Designing a minibinder against a Chloroflexota cupin

The target is a cupin domain-containing protein from Chloroflexota. The site of interest combines beta strands, which carry both hydrophobic and charged side chains, with loops rich in proline.

Target sequence: MEPIFLTDWRQFVVFSIEGPHPKVLIETDTLKSVIVGLESGQQIPPHPAPTAVYHFLDGSGWMIVDEKRFPVQAGTTIVVPQGVQRGVEAKSKLSFLGTHSGEKTSEDQQL

The 65-residue starting binder: NNSSNYWPGEVEVWLFEQYKKGKRTAAEAKKYLSYPMIEIARKKLSPEEQKEFDEFVKKVRAVKQ

In silico complex, binder last:
Amino acid sequence: MEPIFLTDWRQFVVFSIEGPHPKVLIETDTLKSVIVGLESGQQIPPHPAPTAVYHFLDGSGWMIVDEKRFPVQAGTTIVVPQGVQRGVEAKSKLSFLGTHSGEKTSEDQQL
Amino acid sequence: NNSSNYWPGEVEVWLFEQYKKGKRTAAEAKKYLSYPMIEIARKKLSPEEQKEFDEFVKKVRAVKQ
């Protein structure tokens, strides 16, 4: 796999009036990363997911973590543990980088 | 499964699963469903589930706002 090189994340992010638009940076069995664009007022519902790092690139809004609302803005970083519900609400146009572990490897899966 | 992240199509699959479980109506899903992601989400599903997913999307599109 060749390195992925983005000089400017703004060249990669996409916004759509029809809904949030994630763009894939990388998808492997061990690592998944996206840049997501939301128009003002768009939302991603609270949902469970693997442990993830969210870094907000531009704009303002809220991250919803287990029913708590945390204000977010450019520069905000939050880590959300596996299984914890997380969602996003855009106040302005909002963009973020999201990274999480991929699916469990077959050797590492445990009940 | 990793059906519940911000990954392309995975929120849409999760909304569909909640709909099938009766935990979310099509009207409740309307504000979250991202239409650019529909085909990507559809491809993650079995052929049998794809039929049900298409009906779910039709119901969401039919909701008036």
């Amino acid at each position: 796999m060749e390195p992925i090189f983005l000089t400017d994340w703004r060249q990669f992010v996409v916004f759509s009036i029809e809904g949030p638009h994630p763009k894939v940076l990388i998808e492997t069995d061990t690592l998944k990363s996206v840049i997501v664009g939301l128009e003002s007022g768009q939302q991603i519902p609270p949902h469970p997911a693997p442990t993830a790092v969210y870094h907000f690139l531009d704009g303002s809004g809220w991250m919803i973590v287990d029913e708590k609302r945390f204000p977010v803005q450019a520069g905000t970083t939050i880590v959300v543990p596996q299984g914890v519900q997380r969602g996003v609400e855009a106040k302005s146009k909002l963009s973020f980088l999201g990274t999480h572990s991929g699916e469990k490897t077959s050797e590492d899966q445990q009940l | 499964n990793n059906s519940s992240n911000y990954w392309p199509g995975e929120v849409e699959v999760w909304l569909f699963e909640q709909y099938k479980k009766g935990k979310r109506t099509a009207a409740e899903a309307k504000k979250y469903l991202s239409y650019p992601m529909i085909e990507i989400a559809r491809k993650k599903l079995s052929p049998e589930e794809q039929k049900e997913f298409d009906e779910f999307v039709k119901k969401v599109r039919a909701v008036k706002q």

All structures and binding effects described here are computed, and none is measured at the bench. Each round makes one or two swaps in the binder's parent sequence, meaning the best design so far.

Round 1. Trp7Val and Ser34Leu change two loop residues. The starting binder has no reliable placement on the target, so their contacts are unknown. Following these swaps, the target is predicted to be bound less well than by the parent sequence. The variant cannot be placed either, leaving no structural explanation.

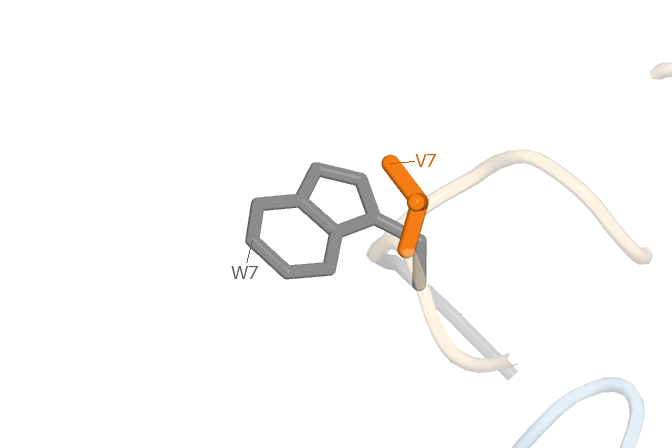
Trp7Val, with the old side chain gray and the new one orange; target residues, blue elsewhere, are too distant to appear. The close-ups each come from a single predicted structure, whose polar contacts are dashed; the discussion ignores those that don't recur across predictions.

Round 2. Trp7Glu puts an acid in place of the same loop tryptophan, whose partners are unknown. With this swap applied, modelled binding is reduced. The binder still has no settled position, and the parent sequence stays.

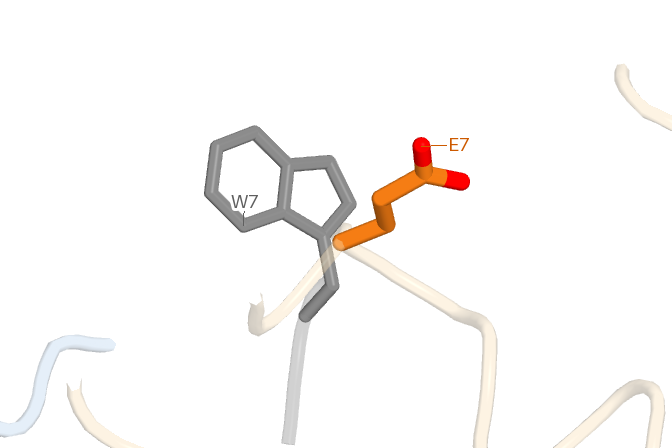
Trp7Glu, with no target residue near enough to draw.

Round 3. Asn5Asp and Tyr6Trp add a charge and a larger ring at loop positions with no established contacts. This variant is predicted to lose affinity. Its placement is too uncertain to say why.

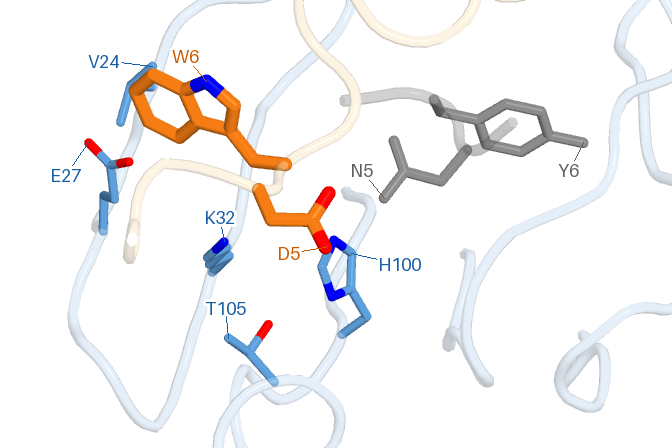
Asn5Asp and Tyr6Trp, overlaid near target Glu27, Lys32 and His100.

Round 4. Trp7Phe shrinks the loop aromatic, and Pro36Gln replaces a proline in helix 3. Neither old residue has known partners. Placed in the parent sequence, the pair leaves computed binding about where it was. No dependable binding mode emerges, and neither swap is kept.

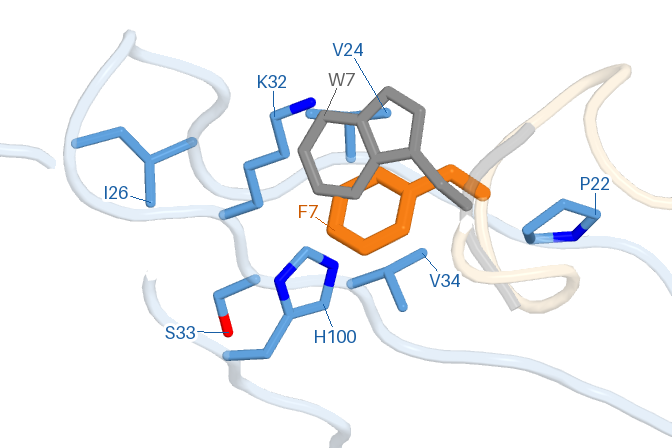
Trp7Phe with target Pro22, Val24, Lys32 and His100.

Round 5. Asn1Val alters the N-terminus and Leu15Ile alters helix 1, again without known contacts. From what the model says, the pair likely diminishes binding. There is no trustworthy interface to interpret, and the starting binder remains the parent sequence.

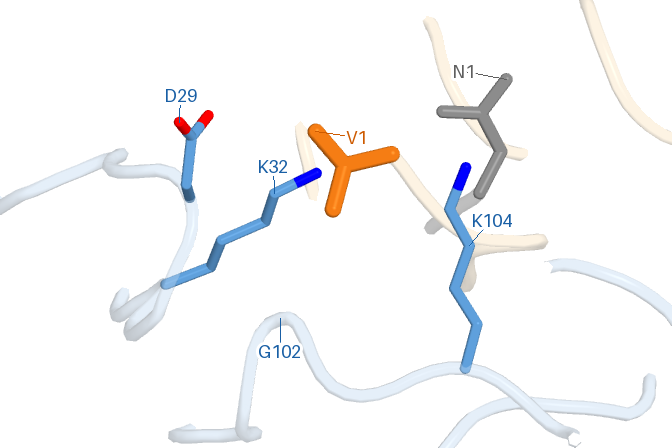
Asn1Val, overlaid near target Asp29, Lys32, Gly102 and Lys104.

Round 6. Trp7Glu returns with Trp14Phe in helix 1, replacing two tryptophans whose contacts are undefined. The pair seems to enhance predicted affinity, and both swaps are carried forward. The binder now has a defined position. Its Glu7 forms a salt bridge with target Lys32 and a hydrogen bond with target His100, although the target's like-charged Glu27 is close. Its Phe14 rests against target Pro45 and His47. Since Trp7Glu alone is unfavorable, the smaller ring at position 14 may permit a fit in which the glutamate becomes useful.

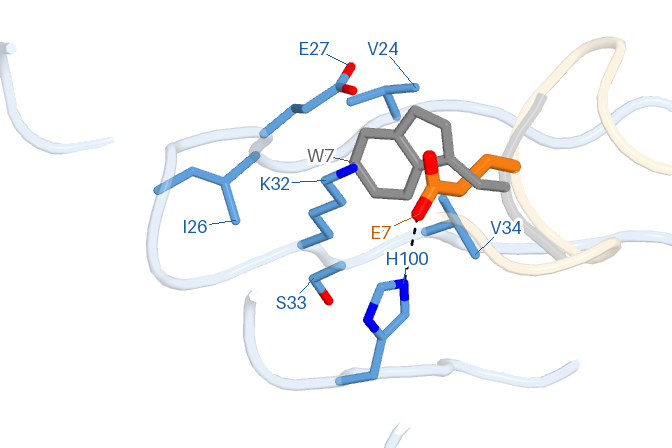
Trp7Glu with target Glu27, Lys32 and His100.

Round 7. Tyr6Thr removes a loop ring that lies against target Ile44, His47, Tyr54, Arg86, Val88 and Phe96. Following this swap, the target is expected to be bound far better, and Thr6 joins the parent sequence. Of those partners, threonine keeps only Phe96. More contact is not always better: the tyrosine may crowd this pocket, while a small residue lets the binder's loop settle.

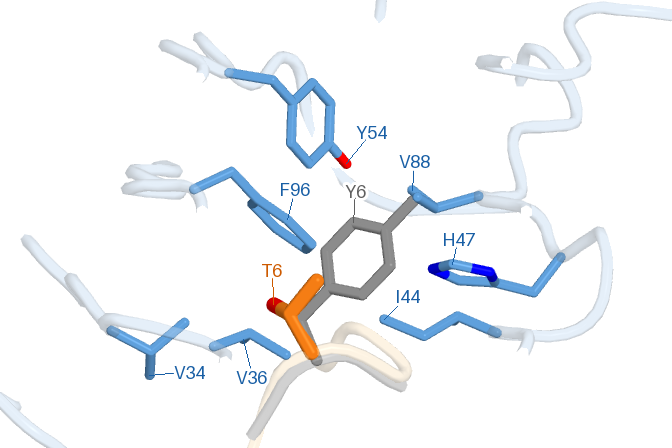
Tyr6Thr with target Ile44, His47, Tyr54 and Phe96.

Round 8. Ser3Arg changes a loop residue that grazes target Lys32, Pro48, Ala49, Pro50 and His100, and Leu33Phe changes one that brushes target Glu18. With both applied, modelled binding is enhanced, and both are kept. Arg3 retains those light contacts except Lys32, and Phe33 skims target Glu18 and Gly19. Elsewhere, binder Asn5 gains a hydrogen bond to the backbone of target Pro45. The benefit may thus be indirect, and neither swap can be credited alone.

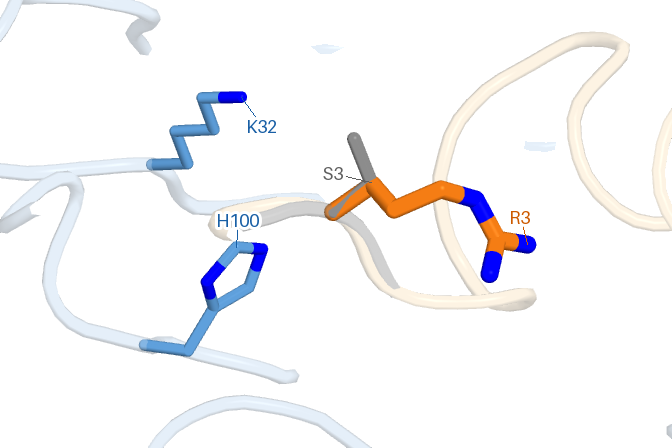
Ser3Arg with target Lys32 and His100.

Round 9. Asn5Asp changes the loop residue that hydrogen-bonds to the backbone of target Pro45. This asparagine also lies against target His47, bonding to it through both side chain and backbone. The variant suffers a large loss of predicted affinity. Asp5 still touches that histidine, but its hydrogen bonds are gone. Aspartate has nearly the same shape but lacks the amide donor, so losing that donor and adding a charge probably explains the drop.

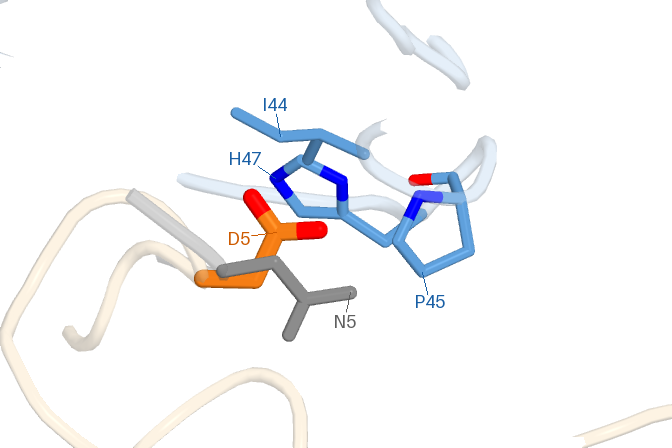
Asn5Asp with target Ile44, Pro45 and His47.

Round 10. Arg3Tyr replaces a residue lightly touching target Pro48, Ala49, Pro50 and His100, while Pro8Arg replaces a loop proline seated on target Pro22 and Val24. In the parent sequence, they shift computed binding very unfavorably, and the binder loses its defined position. A long, charged side chain may suit the proline's nonpolar patch poorly, though Tyr3 could contribute.

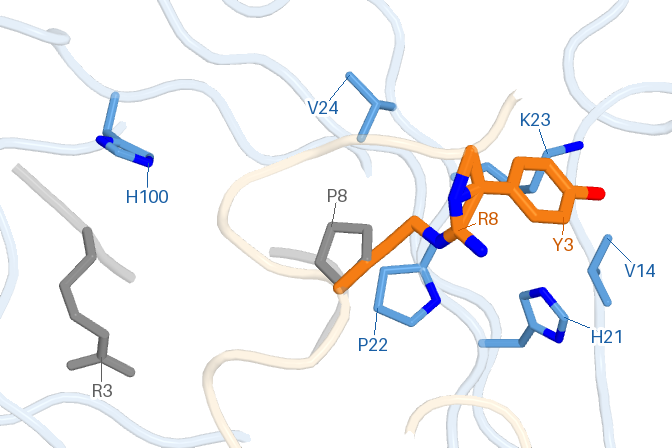
Arg3Tyr and Pro8Arg, overlaid near target Pro22, Val24 and His100.

Round 11. Arg3Ser restores serine at that lightly contacting position, and Asn5Asp again removes the amide bonded to target Pro45 and His47. According to the model, the pair likely diminishes binding greatly. Ser3 grazes target Pro48 through Pro50, Asp5 meets target Ile44 and His47 without hydrogen bonds, and binder Asn2 loses contact with target Gly102. Round 9 suggests that Asp5 could account for much of this.

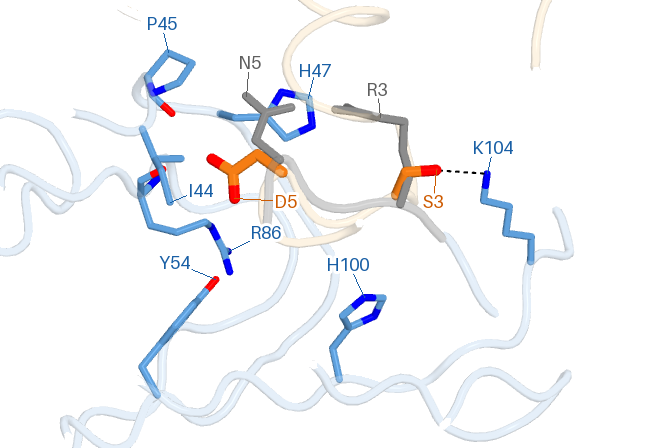
Arg3Ser and Asn5Asp with target Ile44, Pro45, His47 and His100.

Round 12. Arg3Gln neutralizes the residue skimming target Pro48 through Pro50 and His100. The swap appears to diminish predicted affinity. Gln3 gains a hydrogen bond to target Glu103, but binder Asn5 loses one to target His47. The new bond may pull the loop away from a more valuable one.

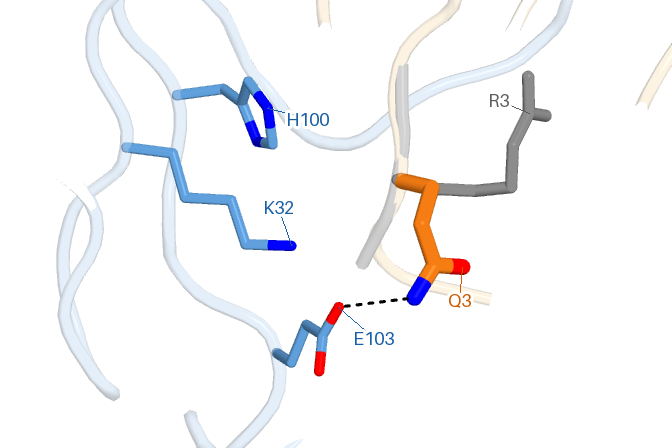
Arg3Gln with target Lys32, His100 and Glu103.

Round 13. Asn5Asp, at the partner of target Pro45 and His47, comes with Arg24Met, at a loop position with no lasting target contact. Following these swaps, the target is expected to be bound far worse than by the parent sequence. The variant cannot be placed reliably. The missing amide is the likelier cause, but an effect of Met24 is not excluded.

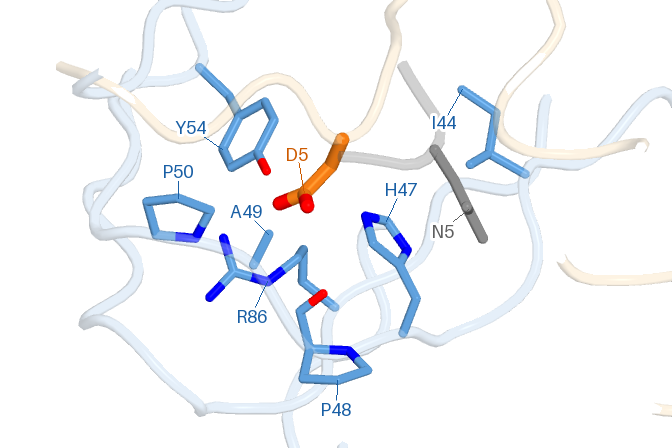
Asn5Asp, overlaid near target Ile44, His47 and Tyr54.

Round 14. Glu7Leu removes the acid bonded to target Lys32 and His100, and Met37Arg replaces a helix 3 residue resting on target His21 and Pro22. With both applied, modelled binding is sharply reduced, and no clear binding mode remains. Losing the salt bridge or adding charge at a packing contact could each be responsible.

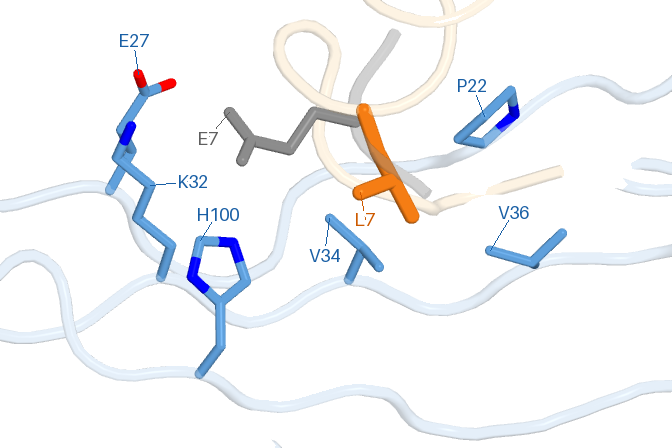
Glu7Leu, overlaid near target Glu27, Lys32 and His100.

Round 15. Val11Phe enlarges a helix 1 residue that sits against target Pro45. This variant is predicted to lose much of its affinity, and its placement becomes uncertain. The ring probably cannot fit where the compact valine does.

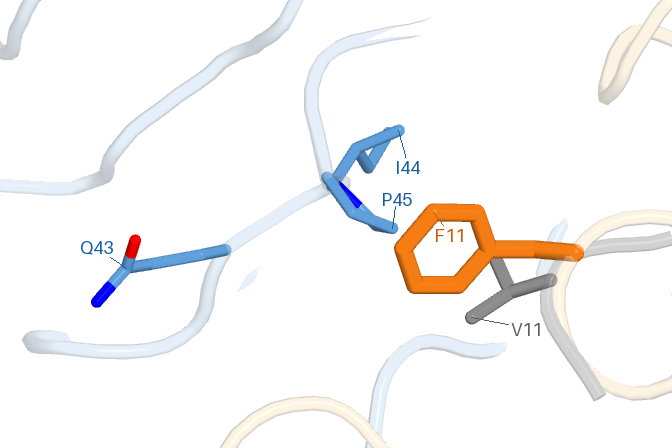
Val11Phe, overlaid near target Gln43, Ile44 and Pro45.

Round 16. Arg3Asp reverses the charge beside target Pro48 through Pro50 and His100, and Thr6Tyr replaces the threonine touching target Phe96. In the parent sequence, they shift computed binding steeply downward. Asp3 forms a salt bridge with target Lys32, and Tyr6 regains most of its former partners. However, binder Asn2 leaves target Gly102, and hydrogen bonds disappear from binder Ser4 to target His47 and from binder Asn5 to target Pro45. This fits the crowding inferred in round 7, although Asp3 may also displace the loop.

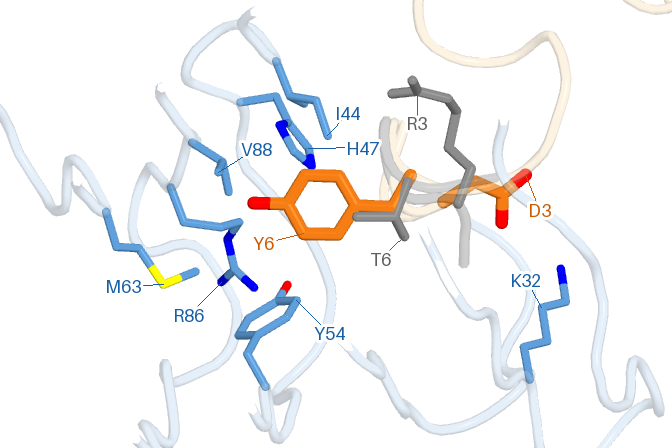
Arg3Asp and Thr6Tyr with target Lys32, Ile44, His47 and Tyr54.

Round 17. Tyr32Phe takes the hydroxyl from a helix 2 residue lying along target Gln43, Ile44 and Pro45. Pro36Gly replaces a helix 3 residue touching target Glu18. The pair seems to diminish predicted affinity severely, leaving no dependable placement. Glycine may loosen the helix, or the hydroxyl may matter; the effects cannot be separated.

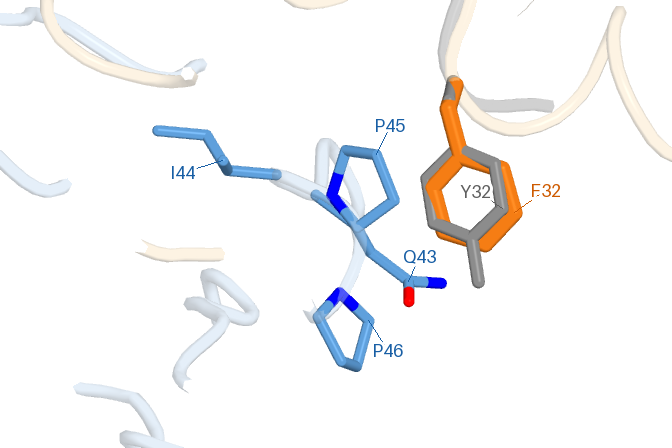
Tyr32Phe, overlaid near target Gln43, Ile44, Pro45 and Pro46.

Round 18. Asn5Gln lengthens the amide bonded to target Pro45 and His47, and Phe14Val removes the ring covering those same residues. Following these swaps, the target is predicted to be bound far less well, and the binder's position is unresolved. A misplaced amide, lost aromatic packing or both may be the cause.

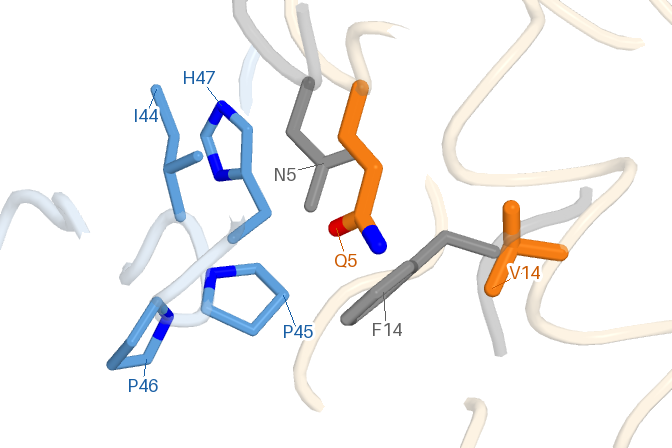
Asn5Gln and Phe14Val with target Ile44, Pro45, Pro46 and His47.

The best design overall comes from round 8 and carries Ser3Arg, Tyr6Thr, Trp7Glu, Trp14Phe and Leu33Phe. It is predicted to bind far better than the starting binder, with a confidently modelled interface.

Final sequence: NNRSNTEPGEVEVFLFEQYKKGKRTAAEAKKYFSYPMIEIARKKLSPEEQKEFDEFVKKVRAVKQ

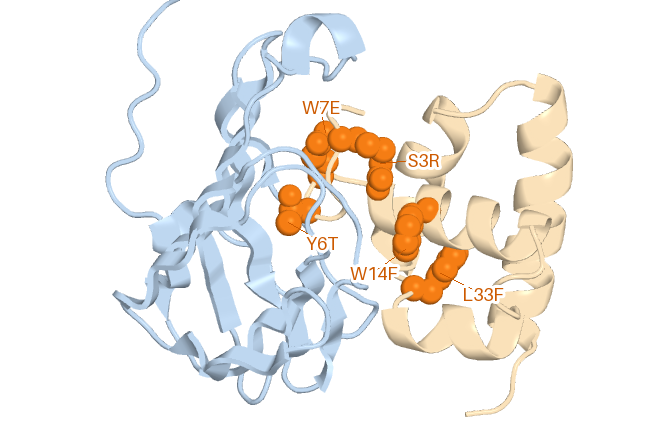
The final complex, with the target pale blue, the binder pale orange and the changed side chains as orange spheres.

For this target, the predictions favor a closely fitted N-terminal binder loop. It has asparagine at position 5 to hydrogen-bond with target Pro45 and His47, supported by Ser4, and a small threonine at position 6 against target Phe96. Glutamate at position 7 reaches target Lys32 and His100, and is favored in combination with phenylalanine at position 14.

Packing surrounds this polar core. The binder's compact Val11 and aromatic Phe14 and Tyr32 gather around target Pro45, its nonpolar Pro8 and Met37 cover target Pro22, and its Ser34 through Pro36 follow target Glu18 through Pro20. Among these, only position 11 is tested alone. The predictions disfavor aspartate at binder position 5, large rings at positions 6 and 11, and new polar contacts from position 3 that come at the expense of Asn5's hydrogen bonds.